A minibinder against RNA-binding protein S4 from Actinomycetes

An arginine at the end of a helix, just ahead of a pair of glycines, marked this site on the Actinomycetes RNA-binding protein S4. A 69-residue minibinder was modelled against it. All structures and binding effects here were computed, so experiments might tell a different story.

Target sequence: MARLDSWLWAVRMYKTRSMATAAVRGGHVRVDDKLAKASQHVVTGQKVRLRKEQDEKLLEVVDPTLEKRVGAPLAQAAYIDRTPEKPPPINEMTGRVAVRDRGTGRPTKRDRRAIEKLRGRD

Starting binder: MTIEELVNDEELFVYAMEQLGENPERQREAYREMESPAEREQFIRDNLILAMEYEGINISPDEFLRSLQ

Computed backbone of the complex, before any changes:
Amino acid sequence: MARLDSWLWAVRMYKTRSMATAAVRGGHVRVDDKLAKASQHVVTGQKVRLRKEQDEKLLEVVDPTLEKRVGAPLAQAAYIDRTPEKPPPINEMTGRVAVRDRGTGRPTKRDRRAIEKLRGRD
Amino acid sequence: MTIEELVNDEELFVYAMEQLGENPERQREAYREMESPAEREQFIRDNLILAMEYEGINISPDEFLRSLQ
Repeated sequence: MARLDSWLWAVRMYKTRSMATAAVRGGHVRVDDKLAKASQHVVTGQKVRLRKEQDEKLLEVVDPTLEKRVGAPLAQAAYIDRTPEKPPPINEMTGRVAVRDRGTGRPTKRDRRAIEKLRGRD
Repeated sequence: MTIEELVNDEELFVYAMEQLGENPERQREAYREMESPAEREQFIRDNLILAMEYEGINISPDEFLRSLQ
């Protein structure tokens, strides 16, 4: 049984092992609806929910033994993608969903504020 | 602000992550789990990249931090 962070890296959900560890410690990963612990190991049949890019993925563990990064075909064989309904792109739908989840601020507004500062707001 | 400043200032790190919509209590707990400055720097860089990707912010972490006051 691999550690959750090693497994997530092994199946190519994160680019580096350290990023996978950061995602778990930072609260971006749930296993069977519970926030994952850094020391947690994966077991066949577990449902791993994670943030990836601008989306969420739900993976069912098939091969819990992968501890090092493998090629894409082997990685995809180690899980089943159970993400049943992808929300629309963040600019269209997540403005509503993310607003509710992010301290009532809309993601578009947060992105806009960060971008405005970048553009050399006087 | 800079990555180096975040390595040396827990409250500055938490502030930066809050601007990305991250939970401050969770981020503070994770920050405190790092045992060395090098480990902390790696965590900060990776955590920023992940949070910025989720928000759809397509600039570097260094550029993002420079934009904050």

The binder met the site mainly through helices 3 and 4. Helix 4 lay across target S18, M19, A22 and A23 and reached target R51 and Q54, while helix 3 faced target R25, G26 and G27. Every mutation was in the binder, and each mutant was compared with the parent sequence, meaning the best design up to that point.

The first mutant combined E33K and E63P. E33, in helix 3, formed a salt bridge with target R25, while E63, in helix 5, had no lasting contact. With both in place, the binder was predicted to fall far short of the parent sequence. No reliable pose emerged. Lysine may have repelled the arginine, or proline may have distorted its helix.

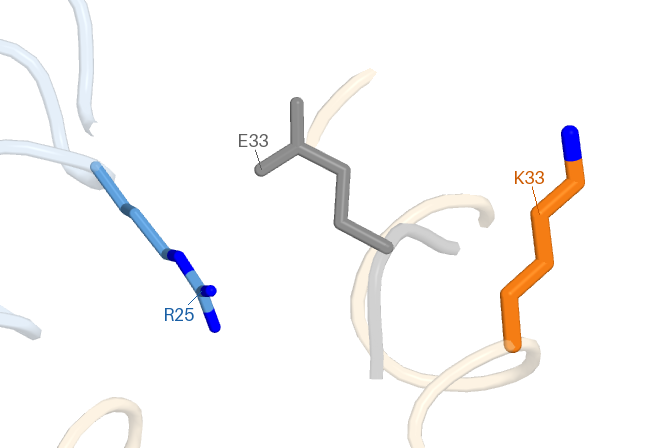
E33K near target R25, on the parent's pose, with the old side chain gray, the new one orange and target residues blue. Here and below, any dashes link polar atoms that lie close in one sampled model; only those that persist from model to model count as bonds in the text.

D46E and L50R both lay in helix 4. D46 hydrogen-bonded to target S18 and touched S18 and M19, while L50 nestled against target Y14, M19, A22 and A23. The mutant was expected to bind much less tightly. Its placement was uncertain, perhaps because a charge had entered a hydrophobic patch or glutamate was too long for the serine bond.

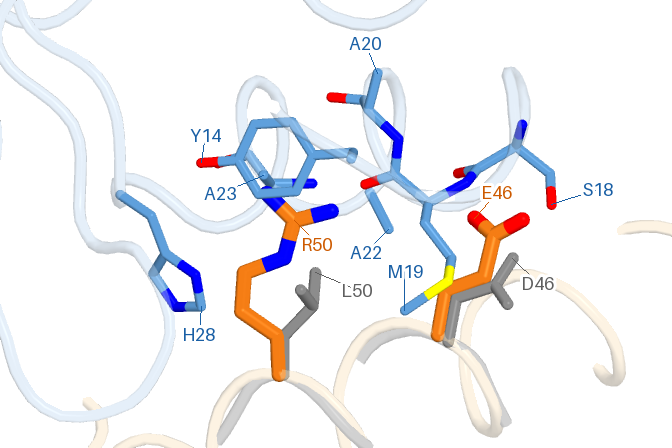
L50R and D46E near target Y14, S18, M19 and A22, on the parent's pose.

D46H replaced the same partner of target S18, alongside E63N away from the interface. The pair sharply weakened predicted binding. The pose shifted, and H46 touched target S18, M19 and A22 without the hydrogen bond. Binder F43 and N47 gained contacts, but binder L50 left target A22. The bulkier ring may have displaced the helix.

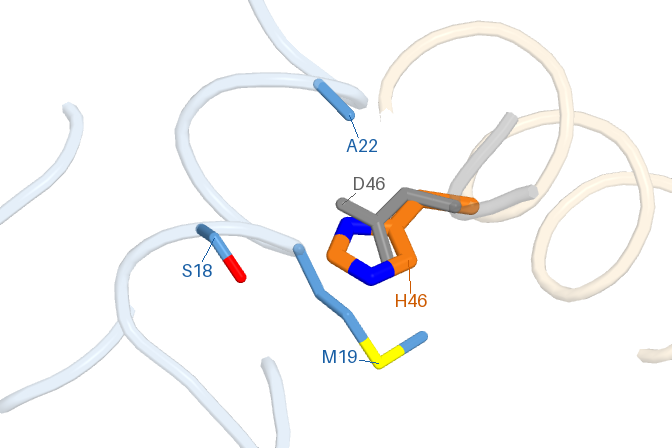
D46H near target S18, M19 and A22, with the old binder on the new pose.

E53R and Y54F came next in helix 4, where E53 grazed target Q54 and Y54 rested on target R51 and Q54. The modelled binder came out better and became the parent sequence. R53 only brushed target E53 and Q54, F54 kept the tyrosine's contacts, and binder E22 stopped packing against target H28. These contacts did not explain the gain, though arginine may have suited the nearby acidic residues.

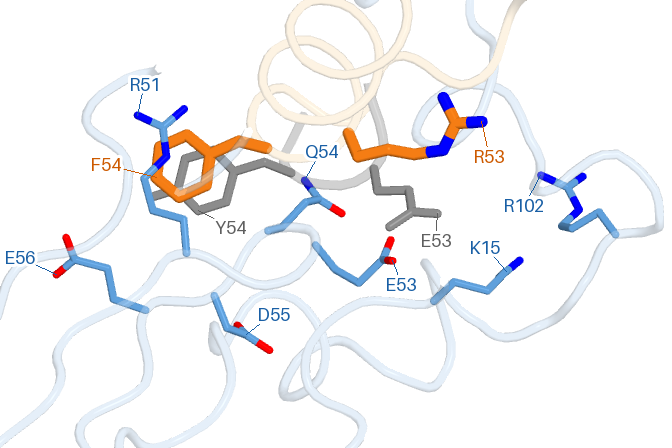
Y54F and E53R near target R51, E53, Q54 and D55.

A30W enlarged a helix 3 residue that skimmed target R25, and G56S changed a loop residue that skimmed target Q54. With these in place, the binder was predicted to do far worse than the parent sequence. It had no dependable pose, possibly because tryptophan lacked room or the loop needed glycine's flexibility.

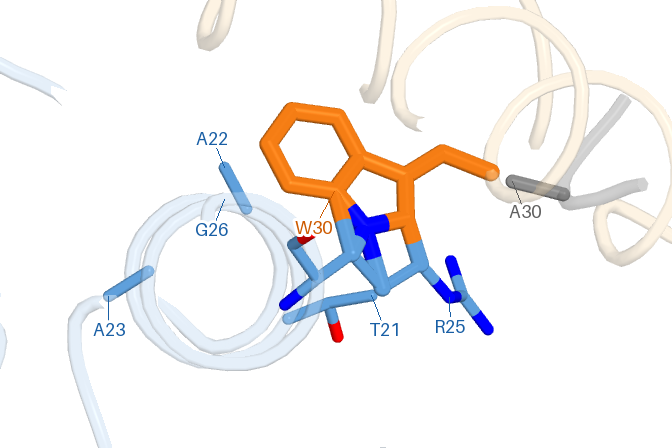
A30W near target A22, R25 and G26.

E39Q and F43L altered helix 4, where E39 formed a salt bridge with target R25 and F43 leaned on target A22. This mutant was expected to bind far more loosely. The model could not place it with confidence. Losing either the charge or the broad aromatic face could have been responsible.

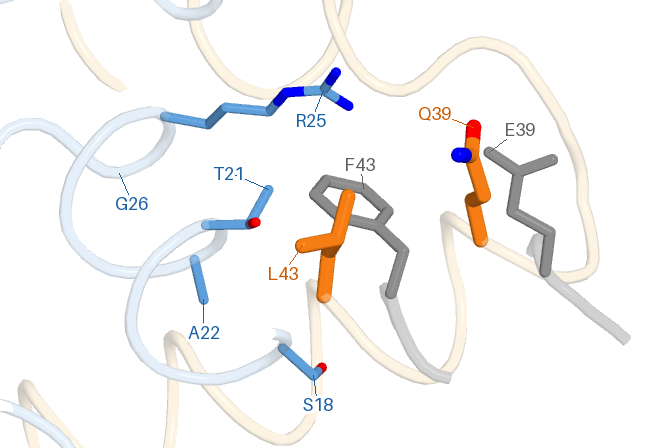
F43L and E39Q near target A22, R25 and G26.

E39Y and Q42Y put tyrosines in place of that partner of target R25 and of a helix 4 glutamine lying against target S18. Together they greatly reduced predicted binding. No clear pose remained, perhaps reflecting the missing salt bridge or crowding near the serine.

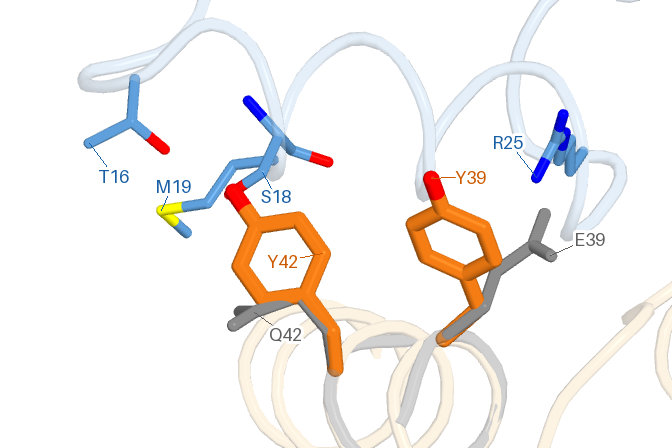
Q42Y and E39Y near target S18 and R25, on the parent's pose.

In the Q27F and I59Y mutant, the original Q27 of helix 3 had hydrogen-bonded to the backbone of target G26, and loop residue I59 had grazed target I115. The prediction pointed to a much poorer binder, with no settled pose. Phenylalanine could not supply that hydrogen bond, which may have mattered.

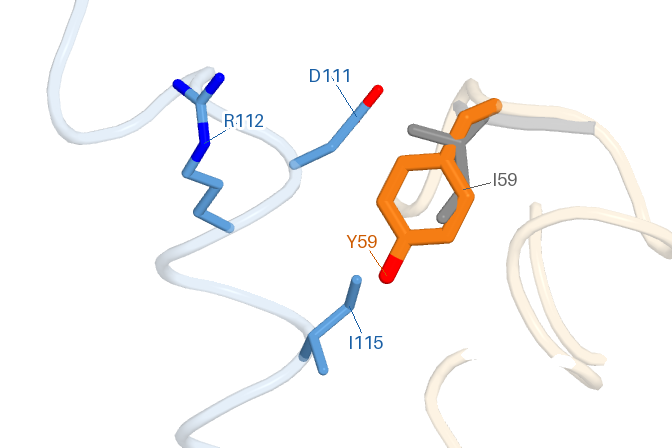
I59Y near target D111, R112 and I115, on the parent's pose.

D46S shortened the residue contacting target S18 and M19, while E55K reversed a helix 4 charge that lightly touched target Q54. With both, the binder was predicted to lag far behind the parent sequence. Its pose was unresolved. As with the other replacements at 46, aspartate's particular reach and charge may have been missed.

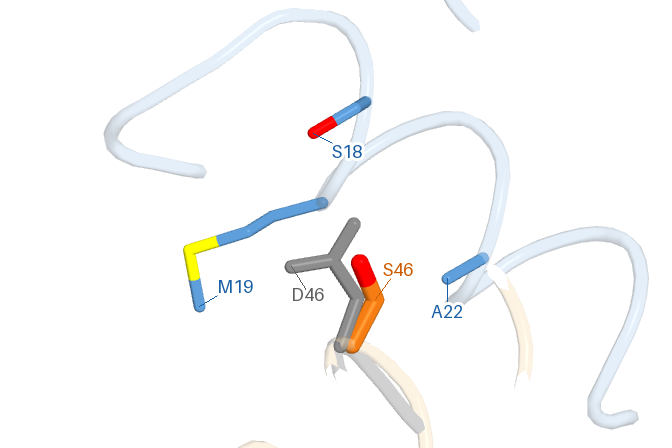
D46S near target S18, M19 and A22, on the parent's pose.

R26Y and E33V changed helix 3. R26 hydrogen-bonded to the backbone of target V24 and R25 and lay against target G27, while E33 now only brushed target R25. The mutant was expected to bind much more weakly and could not be placed reliably. A positive side chain may have suited the exposed carbonyls at the target helix's end better than a ring did.

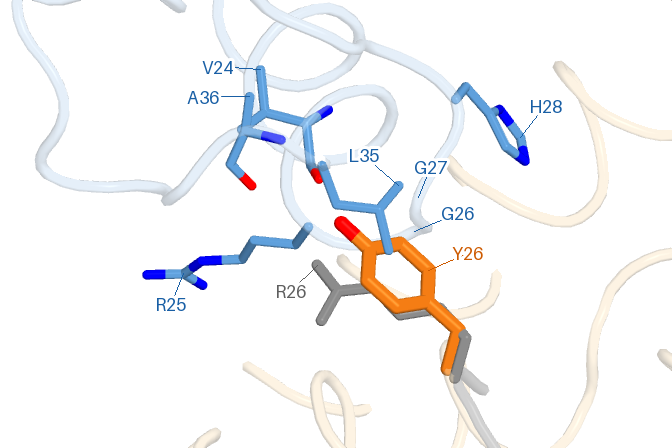
R26Y near target V24, R25 and G27, on the parent's pose.

R26K replaced the same backbone-binding arginine, and E55R replaced the glutamate skimming target Q54. The pair improved predicted binding and was carried forward. K26 lay against target G26 and G27 without the old hydrogen bonds, and binder N47 took over from binder E22 in hydrogen-bonding to target H28. That rearrangement may have helped, although R55 sat near the like charge of target R51.

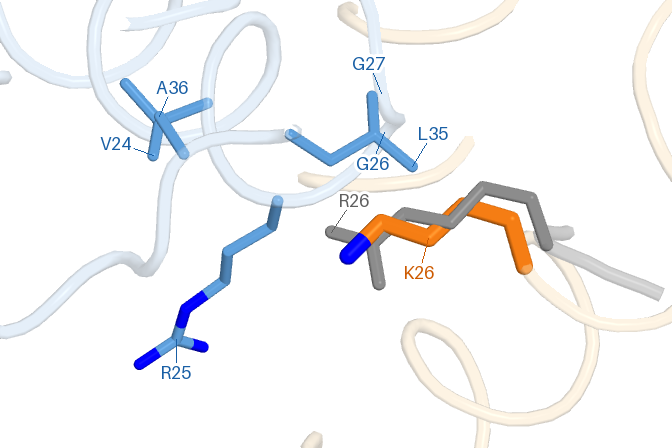
R26K near target V24, R25, G26 and G27.

L50I and F54Y were then paired. L50 touched target Y14, M19, A22, A23 and H28, and F54 touched target R51 and Q54. The modelled binder fared far worse and lacked a trustworthy pose. The contacts offered no explanation, since both changes were conservative and the starting binder had accommodated Y54.

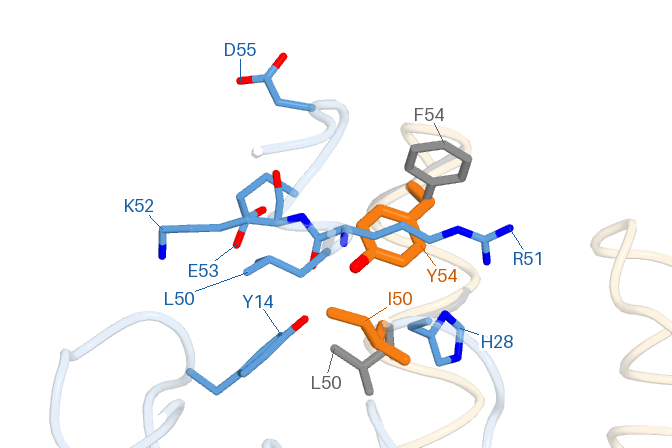
L50I and F54Y near target Y14, H28 and R51, on the parent's pose.

Q42N shortened the residue against target S18, and F43V shrank the one now spanning target A22, R25 and G26. With these in place, the binder was predicted to perform far below the parent sequence. No firm pose was found, and the shorter side chains may simply have failed to reach.

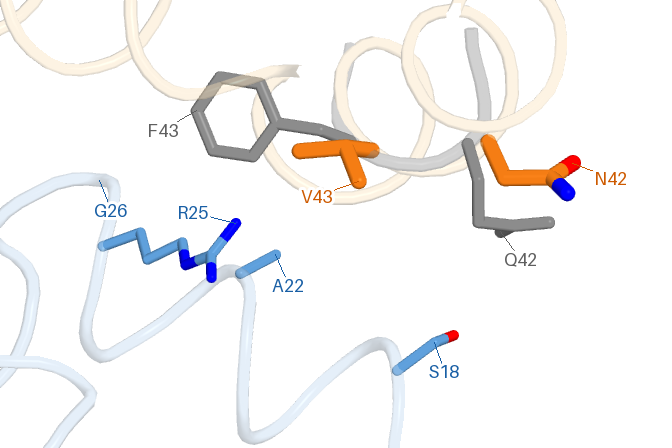
F43V and Q42N near target S18, A22, R25 and G26, on the parent's pose.

A30L and F54K replaced an alanine against target R25 and the ring against target R51 and Q54. The mutant was expected to bind far less tightly. Its position was ambiguous. Leucine may have crowded the first arginine, or lysine may have been repelled by the second.

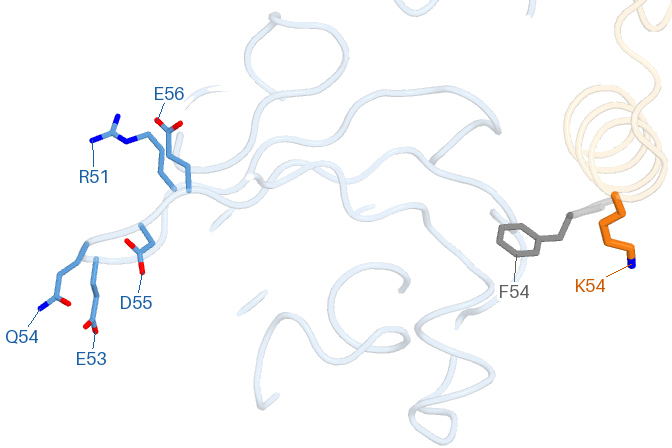
F54K near target R51, Q54 and D55.

E22R reversed a loop charge that formed a salt bridge with target R51, while L50M changed the leucine in the patch around target M19. Predicted binding dropped steeply, leaving no credible pose. Facing arginines were a likely cause, though flexible methionine may also have fitted poorly.

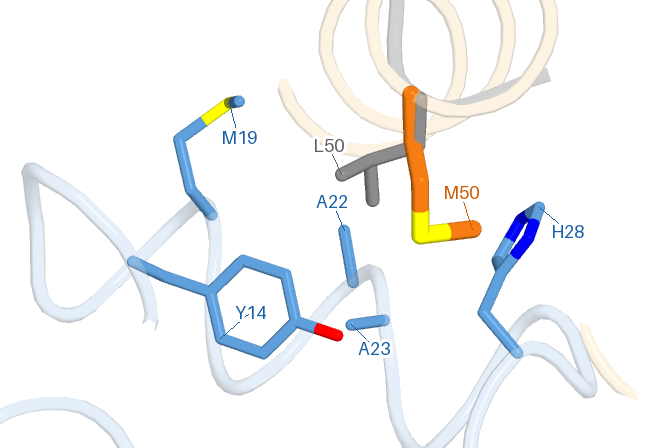
L50M near target Y14, M19, A23 and H28, on the parent's pose.

A30L returned with Q42E, at positions touching target R25 and S18 respectively. The prediction again indicated a much worse binder with an uncertain pose. Every enlargement of A30 had now accompanied a large loss, suggesting limited room, though none was tested alone.

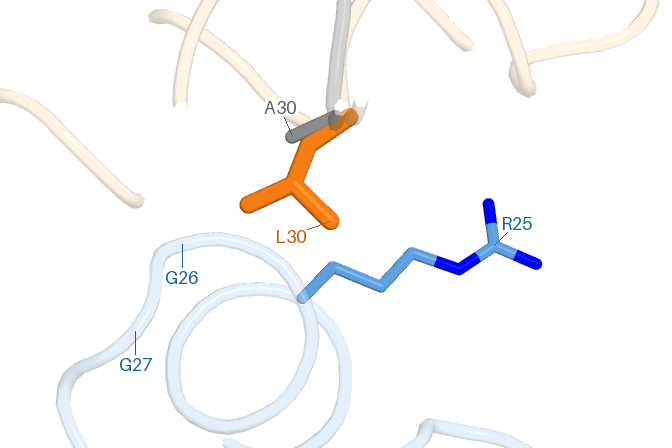
A30L near target R25, G26 and G27, on the parent's pose.

E39Q neutralised a salt-bridge partner of target R25, and F43Y added a hydroxyl to the ring over target A22, R25 and G26. With both, the binder was predicted to trail the parent sequence badly. Q39 made no persistent contact and Y43 touched only target A22, so the loosened hold on target R25 was probably costly.

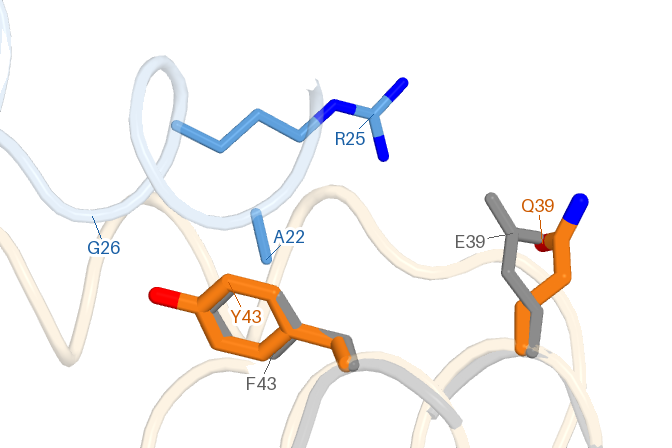
F43Y and E39Q near target A22, R25 and G26, with the old binder on the new pose.

E22D shortened the partner of target R51, and F43M removed the ring over target A22, R25 and G26. This mutant was expected to bind much less well and had no convincing pose. Aspartate may have fallen short of the arginine, or methionine may have covered the flat surface poorly.

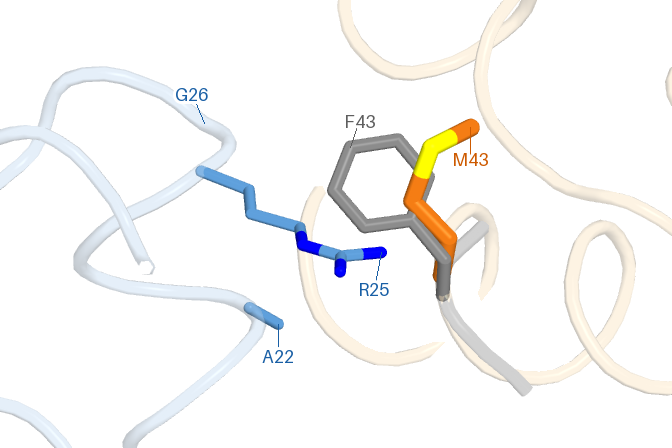
F43M near target A22, R25 and G26, on the parent's pose.

L50I was tried with R53Q. L50 occupied the patch around target M19, and R53 brushed target E53 and Q54. The pair strengthened predicted binding and was kept. I50 retained the leucine's contacts, Q53 settled against target E53, and binder F54 gained a backbone-to-backbone hydrogen bond with target E53 and contact with target D55. A closer fit there may explain the gain. Isoleucine was evidently tolerated in this setting, so the earlier L50I and F54Y loss probably depended on its context.

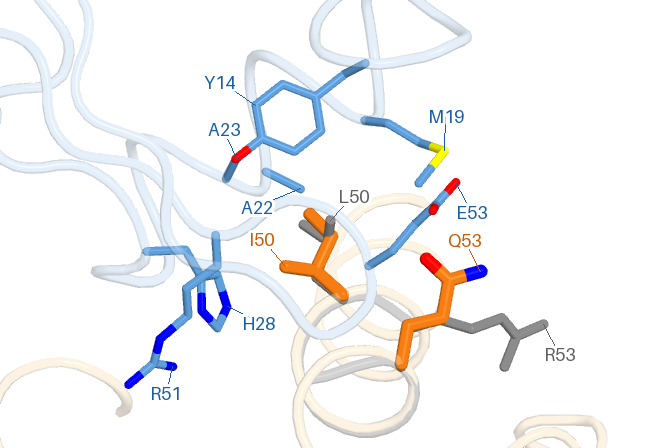
L50I and R53Q near target Y14, M19, H28 and E53.

That mutant was the best overall. Carrying R26K, L50I, E53Q, Y54F and E55R relative to the start, it was predicted to bind far better than the starting design, with a confidently modelled interface.

Final binder: MTIEELVNDEELFVYAMEQLGENPEKQREAYREMESPAEREQFIRDNLIIAMQFRGINISPDEFLRSLQ

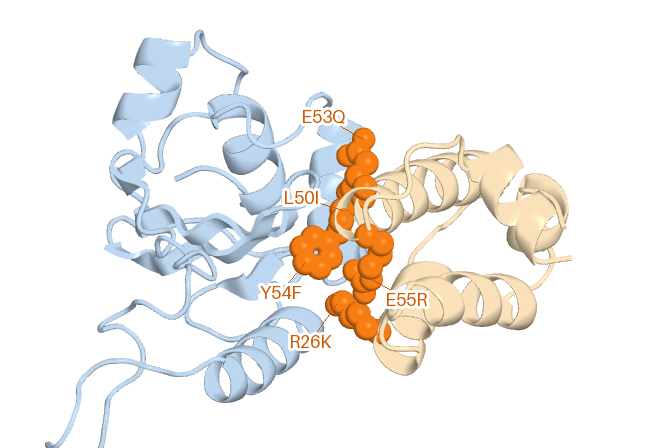
The final complex, with the target pale blue, the binder pale orange and side chains changed from the start as orange spheres.

Because mutations came in pairs, the preferences at single positions remained inferences. The predictions favored a core on binder helix 4, with a branched hydrophobic residue at 50 against target Y14, M19, A22, A23 and H28, and phenylalanine at 43 over target A22, R25 and G26. Around it they favored acids at binder 33 and 39 for target R25, glutamate at 22 for target R51, and aspartate at 46 and glutamine at 42 for target S18. Binder Q27 and N47 supplied hydrogen bonds to target G26 and H28, K26 covered the target's glycines, and Q53 and F54 fitted against target R51 and E53 to D55.

The predictions disfavored bulk at binder 30, a charge at 50, replacement of F43 or D46, and removal or reversal of the acids paired with the target's arginines. Positive charge near target R51 was not always penalised, however, since binder R55 remained there in the best design.